# Nanobody design against a MucR family regulator

The target is a MucR family transcriptional regulator from Rhodobacterales.

Target sequence: MSGTGAGDGSGRGLRPRPAVPVETSVTPDYIICLETGRKLVLLRRHLRERLNLTPEEYRRKWGLPPEYPMAAPNYARKRAQIYP

Starting nanobody, numbered sequentially along the chain: DVQLVESGGGSVQAGGSLRLSCAASGKTLRNYIMGWFRQAPGKEREGVAAGAFLIGRTYYADSVKGRFTVSLDNAENTVYLQMNSLKPEDTALYYCAARQPGGGGIFSDLSDYYWGQGTQVTVSS

The predicted pose of the binder on its target:
């Protein structure tokens, strides 16, 4: 069964294998980095500090949609409630 | 414990359309991987479509790609399966299912899904 074709952007060239399936990599409380397998609340910080990647480079590398989050959804929602 | 209620099933002529709905109370469906599965008599239950809405992706079986669309209405906490260009071979009992992300493959690991009761879709020629 093809799990990646519908409505998705596509990466150019061959992609390496991610540490976990992309479809399960985001939970409300954490994101699993596809490069390292680490569970993180703040993916953007991890990409910058450990991998020297921008979010755009990361999304392109892994064929991720623009809405793929860079922070755990519950964290992002809580911050938005603090700064309405 | 996610309680899922499907609706929208029925009979339609080949080439027609139906929209299935799957609603829940008490649990926010956007936080789950939502799947649609179907089972015809004498066949195994198969994955049809799924939404991983936290990452903005949808997935489809090859047999329905281009004809079926899964979507989420956050305000109504309802997931839909729009089925267009229906064929007799689409006749089946259709199930809505929800699972938490962070586990294994969405169509190959069914053990952690919460299942609805199913809604019958019948497509006549």

All structures and effects here come from comparing computer predictions of the interface, and none is measured.

## CDR2 and the target loop around Val26

Round 1. In the nanobody's CDR2, Leu54 rests on target Val26, Thr27, Pro28 and Pro73, while Tyr59 meets target Gly3, Thr4 and Glu23. What do L54F and Y59F do together?

Result: The variant is far less likely to bind, by the model, and has no reliable pose. A bulkier ring at 54 or the lost hydroxyl at 59 could be responsible. The starting nanobody remains the working design.

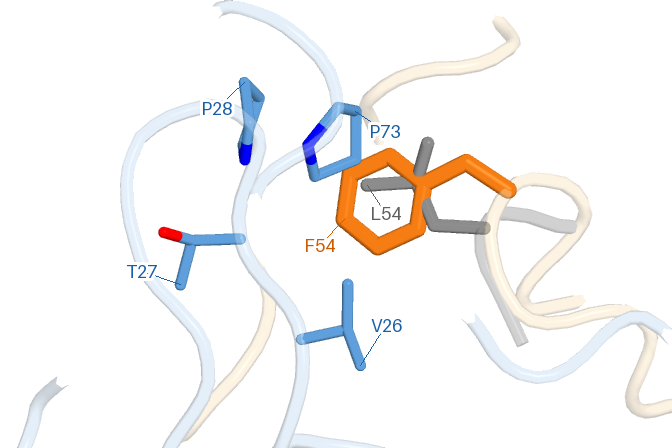
L54F, laid onto the earlier pose, by target Val26, Thr27, Pro28 and Pro73, with the old side chain gray, the new one orange and target residues blue. Here and below, any dashes link polar atoms that lie close in one sampled model; only those that persist from model to model count as bonds in the text.

Round 2. Binder Phe107, in CDR3, touches target Met1. How does F107W fare alongside L54K, which puts a charge in the leucine's place?

Result: Predicted binding is greatly reduced, and the pose is uncertain. Lysine may be poorly suited to the largely nonpolar patch around target Val26, though the tryptophan could also contribute.

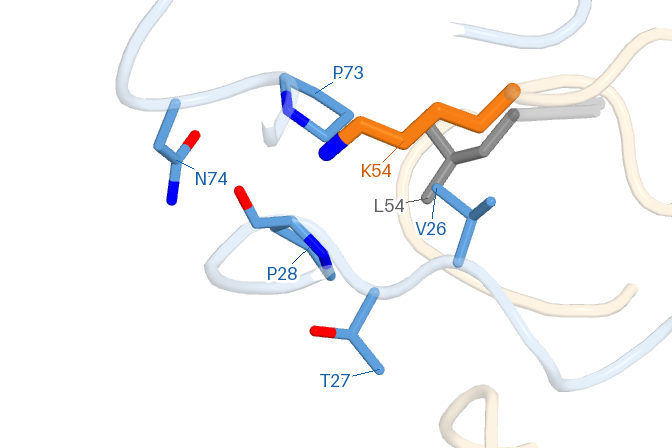
L54K, laid onto the earlier pose, near target Val26, Thr27, Pro28, Pro73 and Asn74.

Round 3. What if L54K is paired instead with I106L, at a CDR3 residue that lies against target Glu23?

Result: This pair also ranks far worse, with no dependable placement. Lys54 is common to both variants and is the likelier cause, although it is not tested alone.

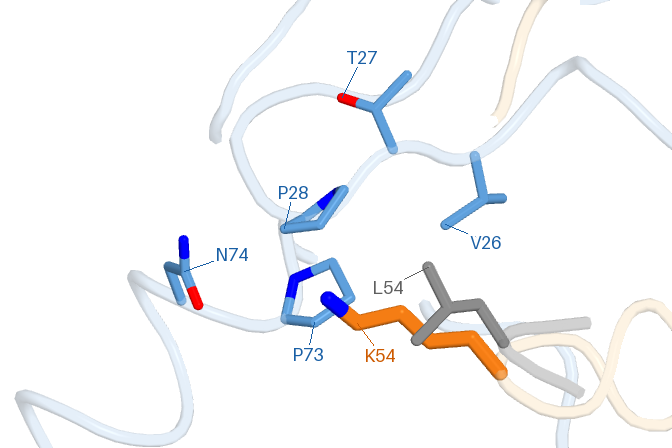
L54K from this pair, on the earlier pose, beside target Val26, Thr27, Pro28, Pro73 and Asn74.

Round 4. Binder Ile55 sits among target Val22, Glu23, Val26 and Tyr68. What is the effect of its isomer, in I55L?

Result: The replacement is expected to reduce affinity, and the model no longer settles on a pose. Leucine is similarly hydrophobic but branches farther from the backbone, so shape probably matters here. The working design is unchanged.

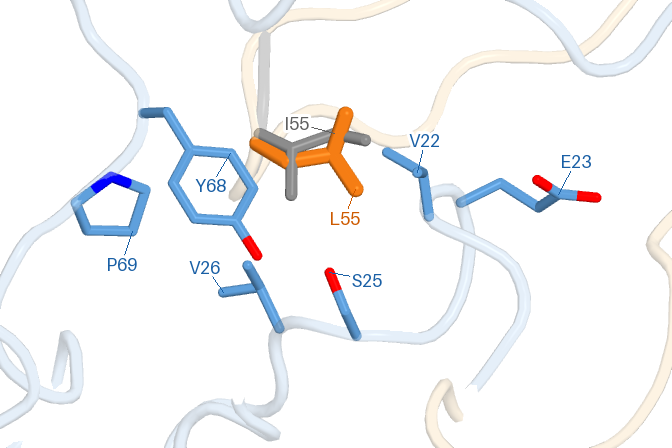
I55L among target Val22, Glu23, Ser25, Val26, Tyr68 and Pro69.

## Contacts across the binder's loops

Round 5. Asn31, in CDR1, leans on target Pro28, and binder Phe107 on target Met1. What follows from N31V with F107I?

Result: Predicted binding is essentially unchanged, and the pair is not kept. Val31 still meets Pro28. Ile107 leaves Met1 to pack on target Glu23 and hydrogen-bond to it through the backbone, while binder Ile106 loses its Glu23 contact. The rearrangement looks like an even trade.

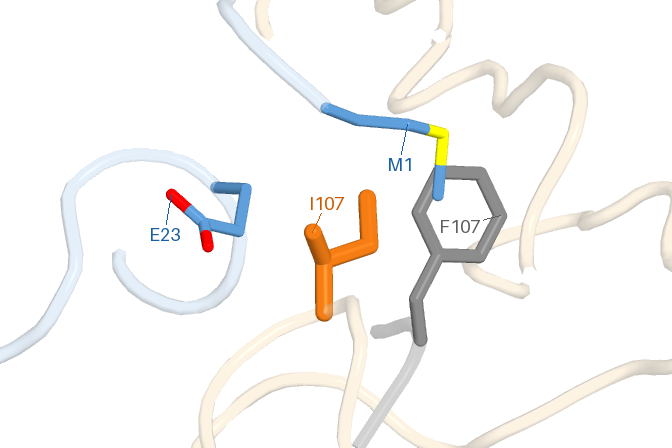
F107I with target Met1 and Glu23.

Round 6. Binder Tyr59 contacts target Gly3, Thr4 and Glu23, and the backbone of CDR3 Gly103 hydrogen-bonds to target Thr24. How do Y59H and G103D compare?

Result: The pair is predicted to be deleterious, leaving the pose in doubt. Histidine offers a smaller ring, and aspartate may bring negative charge near Glu23, but their effects cannot be separated.

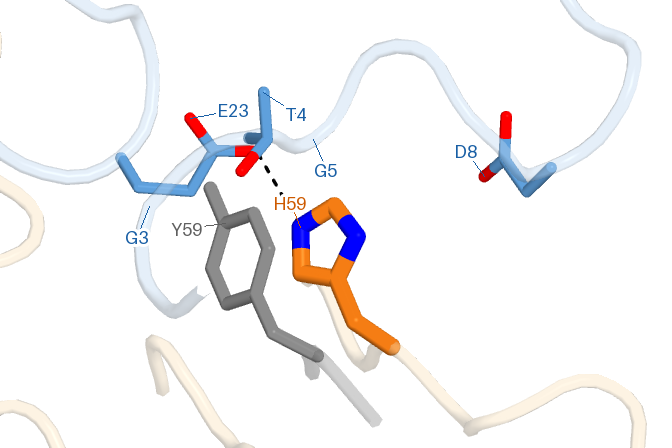
Y59H near target Gly3, Thr4, Gly5, Asp8 and Glu23.

Round 7. CDR3 Gly102 forms a main-chain hydrogen bond with the backbone of target Thr24. What does G102M do?

Result: It ranks about the same and is set aside. Met102 gives up that bond and reaches target Thr27, while binder Ile33 loses Thr24 and binder Pro101 loses target Val26. The new packing may just offset these losses.

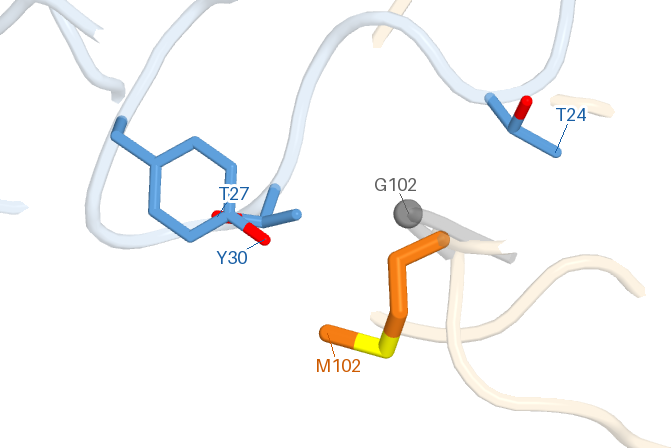
G102M beside target Thr24, Thr27 and Tyr30.

Round 8. What happens when L54W alone places the largest side chain where the leucine meets target Val26, Thr27, Pro28 and Pro73?

Result: Affinity is expected to fall sharply, and no trustworthy pose emerges. Tryptophan is hydrophobic too, so the patch seems to need a particular size or shape as well.

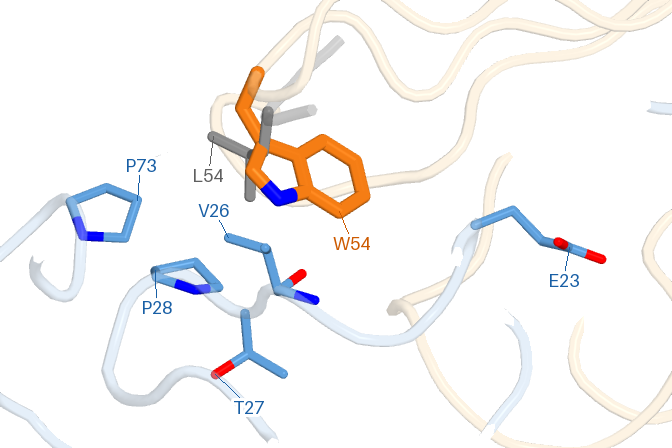
L54W, laid onto the earlier pose, by target Glu23, Val26, Thr27, Pro28 and Pro73.

Round 9. CDR2 Gly56 only grazes target Pro65 and Glu67. How does G56L fare together with L54F?

Result: By the model, this variant is much less likely to bind, and its position is unresolved. Suspicion falls on Phe54, shared with round 1, while the effect of Leu56 is unknown. The starting sequence is still the working design.

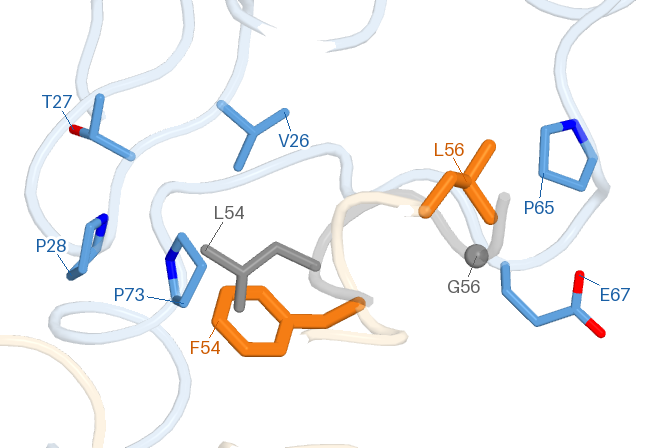
L54F and G56L near target Val26, Thr27, Pro28, Pro65, Glu67 and Pro73.

## The glycine-rich stretch of CDR3, and CDR2

Round 10. Gly105 ends a run of glycines in CDR3 and has no consistent contact with the target. What does G105K do?

Result: Predicted binding is greatly improved, and Lys105 joins the working design. The lysine itself only brushes target Pro21. Nearby, however, binder Gly103 gains a bond to the backbone of target Thr24, and the backbone of Gly104 also bonds to Thr24. Binder Ile33 loses Thr24, and Tyr59 loses target Gly3. The benefit is probably indirect, with the less flexible residue favoring a loop shape that fits Thr24.

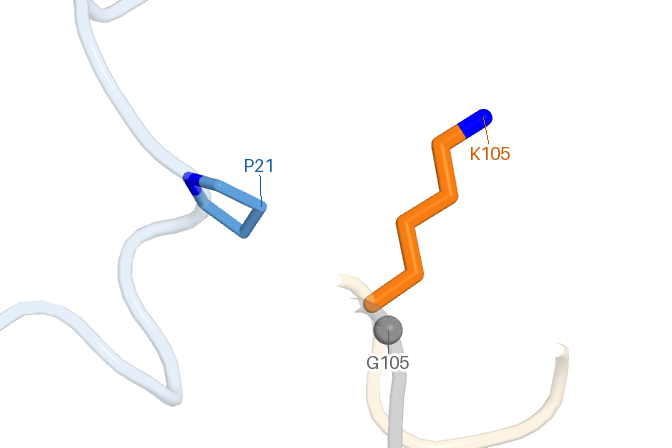
G105K next to target Pro21.

Round 11. With binder Gly103 now bonded to the main chain of target Thr24, what is the effect of G103N?

Result: It is predicted to be neutral and is not adopted. Asn103 keeps a backbone hydrogen bond to Thr24 but loses the one to its main chain. Binder Gly104 lets go of Thr24, while Gly102 gains a bond to it and Ile33 regains contact. The loop seems able to redistribute its hold.

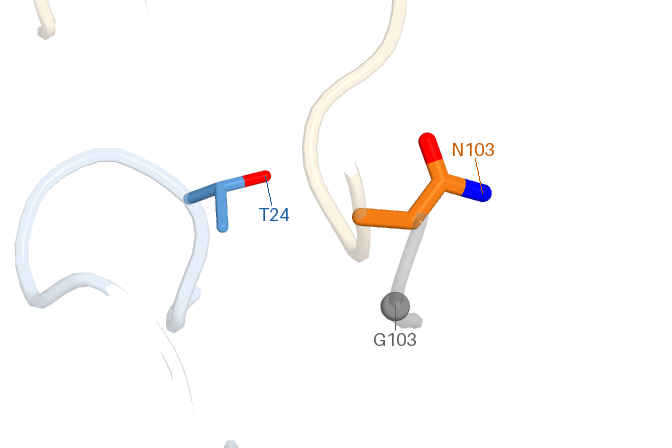
G103N at target Thr24.

Round 12. Binder Leu54 still rests on target Val26, Thr27, Pro28 and Pro73. How does L54F behave by itself in the current working design?

Result: It ranks far worse, again without a credible pose. Phenylalanine alone is enough to cause the drop, which could account for rounds 1 and 9. As with tryptophan, the ring probably fits the patch poorly.

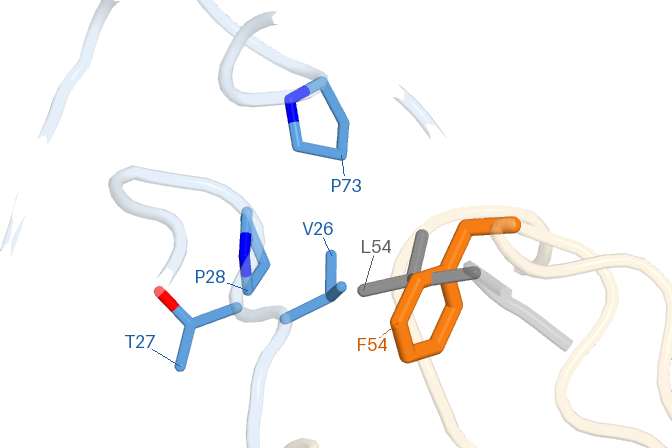
L54F against target Val26, Thr27, Pro28 and Pro73.

Round 13. Binder Gly56 lies at the fringe of target Pro65 and Glu67, and CDR3 Gln100 has no regular target partner. What do G56H and Q100E do?

Result: The pair is expected to enhance affinity, and both enter the working design. His56 packs against Glu67, while Glu100 stays out of steady contact. The histidine offers the more visible explanation, but neither replacement is tested alone.

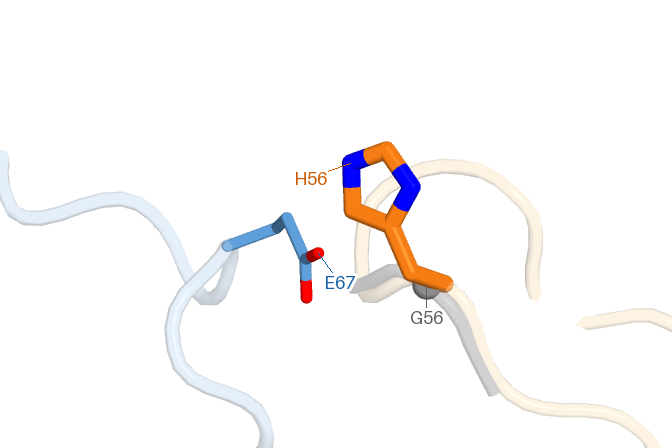
G56H beside target Glu67.

## Around target Pro28, Glu23 and Pro65

Round 14. Binder Asn31 touches target Pro28. What happens when N31D makes it acidic?

Result: Predicted binding is reduced, so Asn31 stays. Asp31 keeps Pro28 and forms a salt bridge with target Arg77. Yet target Thr24 loses its packing with binder Pro101, its main-chain bond with Gly103 and its bond with Gly104. The salt bridge may come at the expense of CDR3's fit.

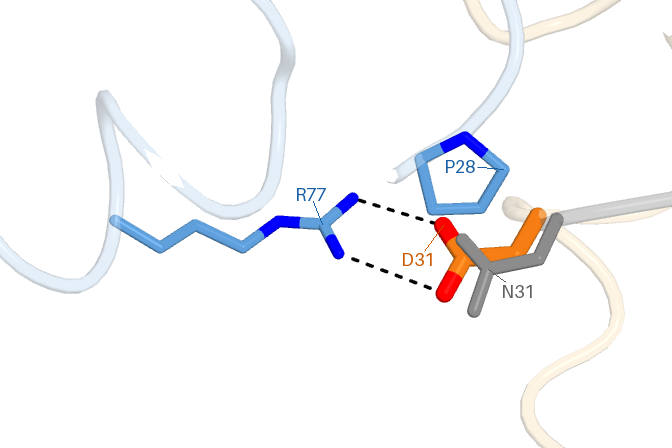
N31D with target Pro28 and Arg77.

Round 15. Binder Ile106 lies against target Glu23. What does I106L do on its own?

Result: The variant is about as likely to bind, by the model, and is not retained. Leu106 makes the same contact, so branching seems unimportant here. This also points to Lys54 as the problem in round 3, though the background differs.

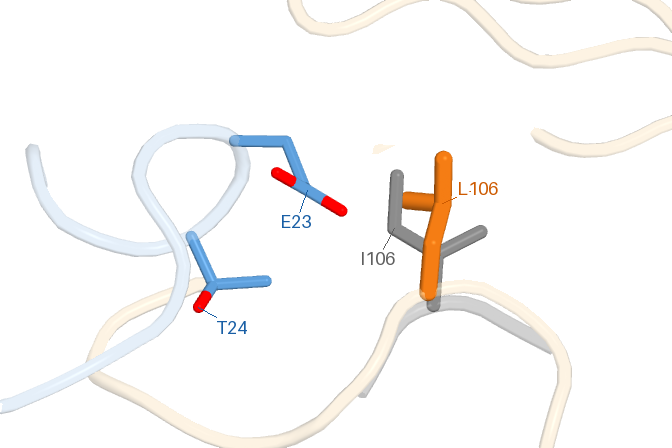
I106L near target Glu23 and Thr24.

Round 16. Binder Ile55 contacts target Val22, Glu23, Val26 and Tyr68, and Ile106 also meets Glu23. How do I55Y and I106N fare?

Result: The combination is predicted to be strongly deleterious and is dropped. Tyr55 keeps the old contacts, adds target Pro65 and hydrogen-bonds to the backbone of Val22 and Glu23. Asn106 shifts to target Pro21. The backbones of binder Gly102 and Phe107 gain bonds to Thr24 and Glu23 respectively, but Gly103 loses its bond to the Thr24 main chain and Gly104 its bond to that residue. Either replacement could be disturbing CDR3. Round 11 loses those same bonds with little effect, so the contacts do not fully explain the drop.

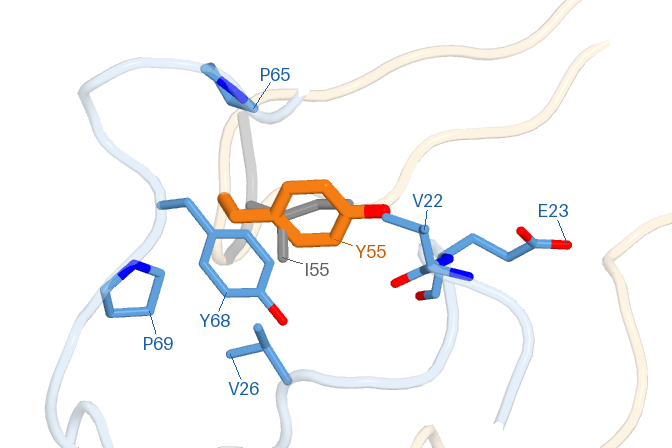
I55Y among target Val22, Glu23, Val26, Pro65, Tyr68 and Pro69.

Round 17. CDR3 Pro101 presses on target Thr24, Val26 and Thr27, and binder Asn31 on target Pro28. What does N31D do in combination with P101G?

Result: This variant ranks better and becomes the working design. Asp31 again touches Pro28 and pairs with target Arg77. Gly101 only skims target Thr24, Val26, Thr27 and Tyr30, but the bonds from Gly103 and Gly104 to Thr24 survive. The glycine is the only difference from round 14, and its flexibility may let the salt bridge and those bonds coexist. P101G is not tested without Asp31.

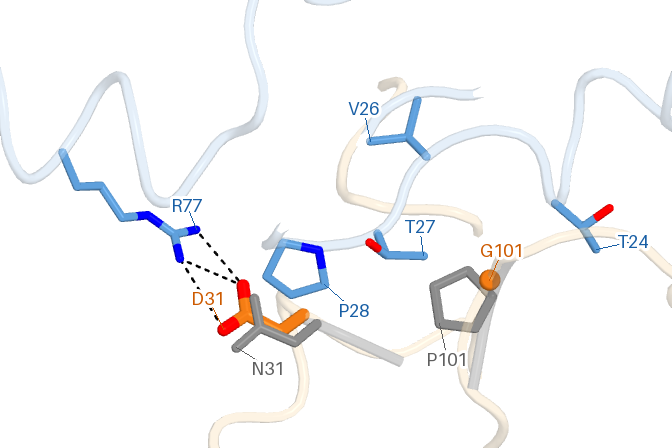
P101G and N31D by target Thr24, Val26, Thr27, Pro28 and Arg77.

Round 18. CDR2 Arg57 hydrogen-bonds to the backbone of target Gly63 and lies on target Pro65. What is the effect of R57K?

Result: Predicted binding is virtually unchanged, and the arginine stays. Lys57 keeps the Pro65 contact without the hydrogen bond, suggesting that this bond contributes little.

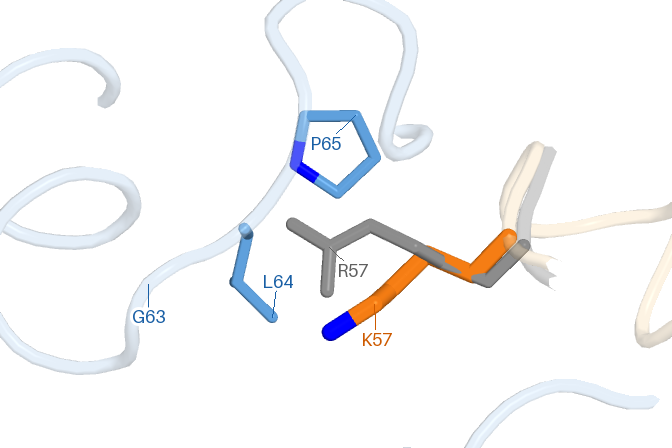
R57K near target Gly63, Leu64 and Pro65.

Round 19. Binder Asp31 touches target Pro28 and pairs with target Arg77. What does D31E do, with the same charge on a longer side chain?

Result: It is expected to reduce affinity greatly, so Asp31 is kept. Glu31 still meets Pro28 but makes no salt bridge. Binder Arg30 also no longer sits close to Arg77, and relief from that like-charge contact evidently does not compensate. The extra methylene probably puts the carboxylate out of position.

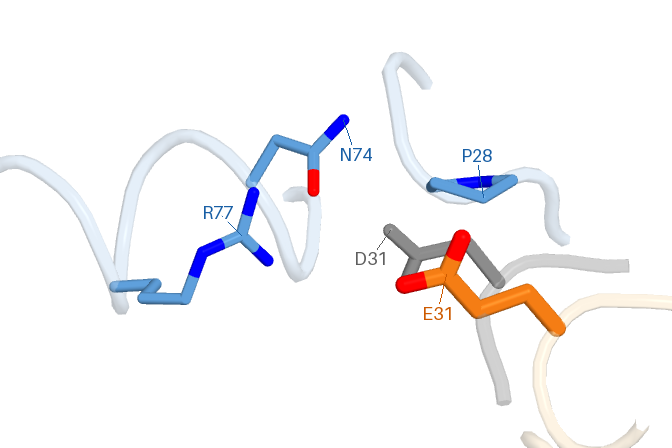
D31E with target Pro28, Asn74 and Arg77.

## What this target wants from a binder

The best design overall comes from round 17 and carries N31D, G56H, Q100E, P101G and G105K. It ranks far better than the start, and its interface is predicted with confidence.

Final nanobody: DVQLVESGGGSVQAGGSLRLSCAASGKTLRDYIMGWFRQAPGKEREGVAAGAFLIHRTYYADSVKGRFTVSLDNAENTVYLQMNSLKPEDTALYYCAAREGGGGKIFSDLSDYYWGQGTQVTVSS

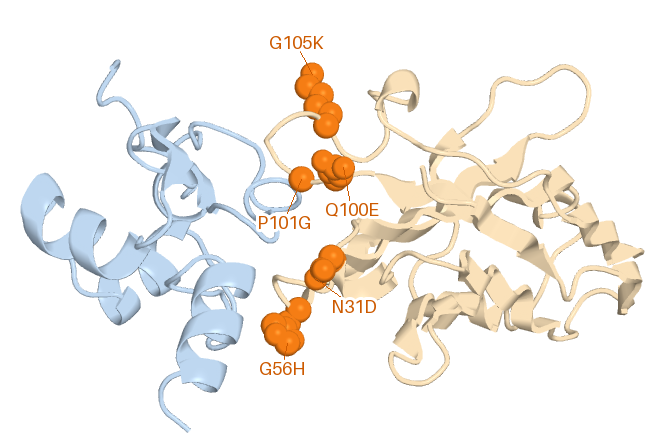
The final complex, with the target pale blue, the binder pale orange and side chains that differ from the start as orange spheres.

The predictions favor closely fitting aliphatic side chains in CDR2: Leu54 on target Val26, Thr27, Pro28 and Pro73, and Ile55 among target Val22, Glu23, Val26 and Tyr68. They argue against aromatic rings at 54, and probably lysine, and against leucine at 55. Tyrosine at 55 is suspect but is tested only in a pair.

In CDR3, the model favors backbone hydrogen bonds from Gly102, Gly103 and Gly104 to target Thr24, with Gly101 before them and Lys105 after. At binder position 31 it prefers aspartate facing target Arg77, provided Gly101 accompanies it. Aspartate there with Pro101 ranks worse, and glutamate in its place ranks far worse.

His56 against target Glu67 is favored together with Glu100. Position 57 accepts arginine or lysine, and position 106 isoleucine or leucine. Throughout, the predictions warn against judging a replacement by its new contacts alone, since a salt bridge or extra hydrogen bonds can come with a poorer fit elsewhere.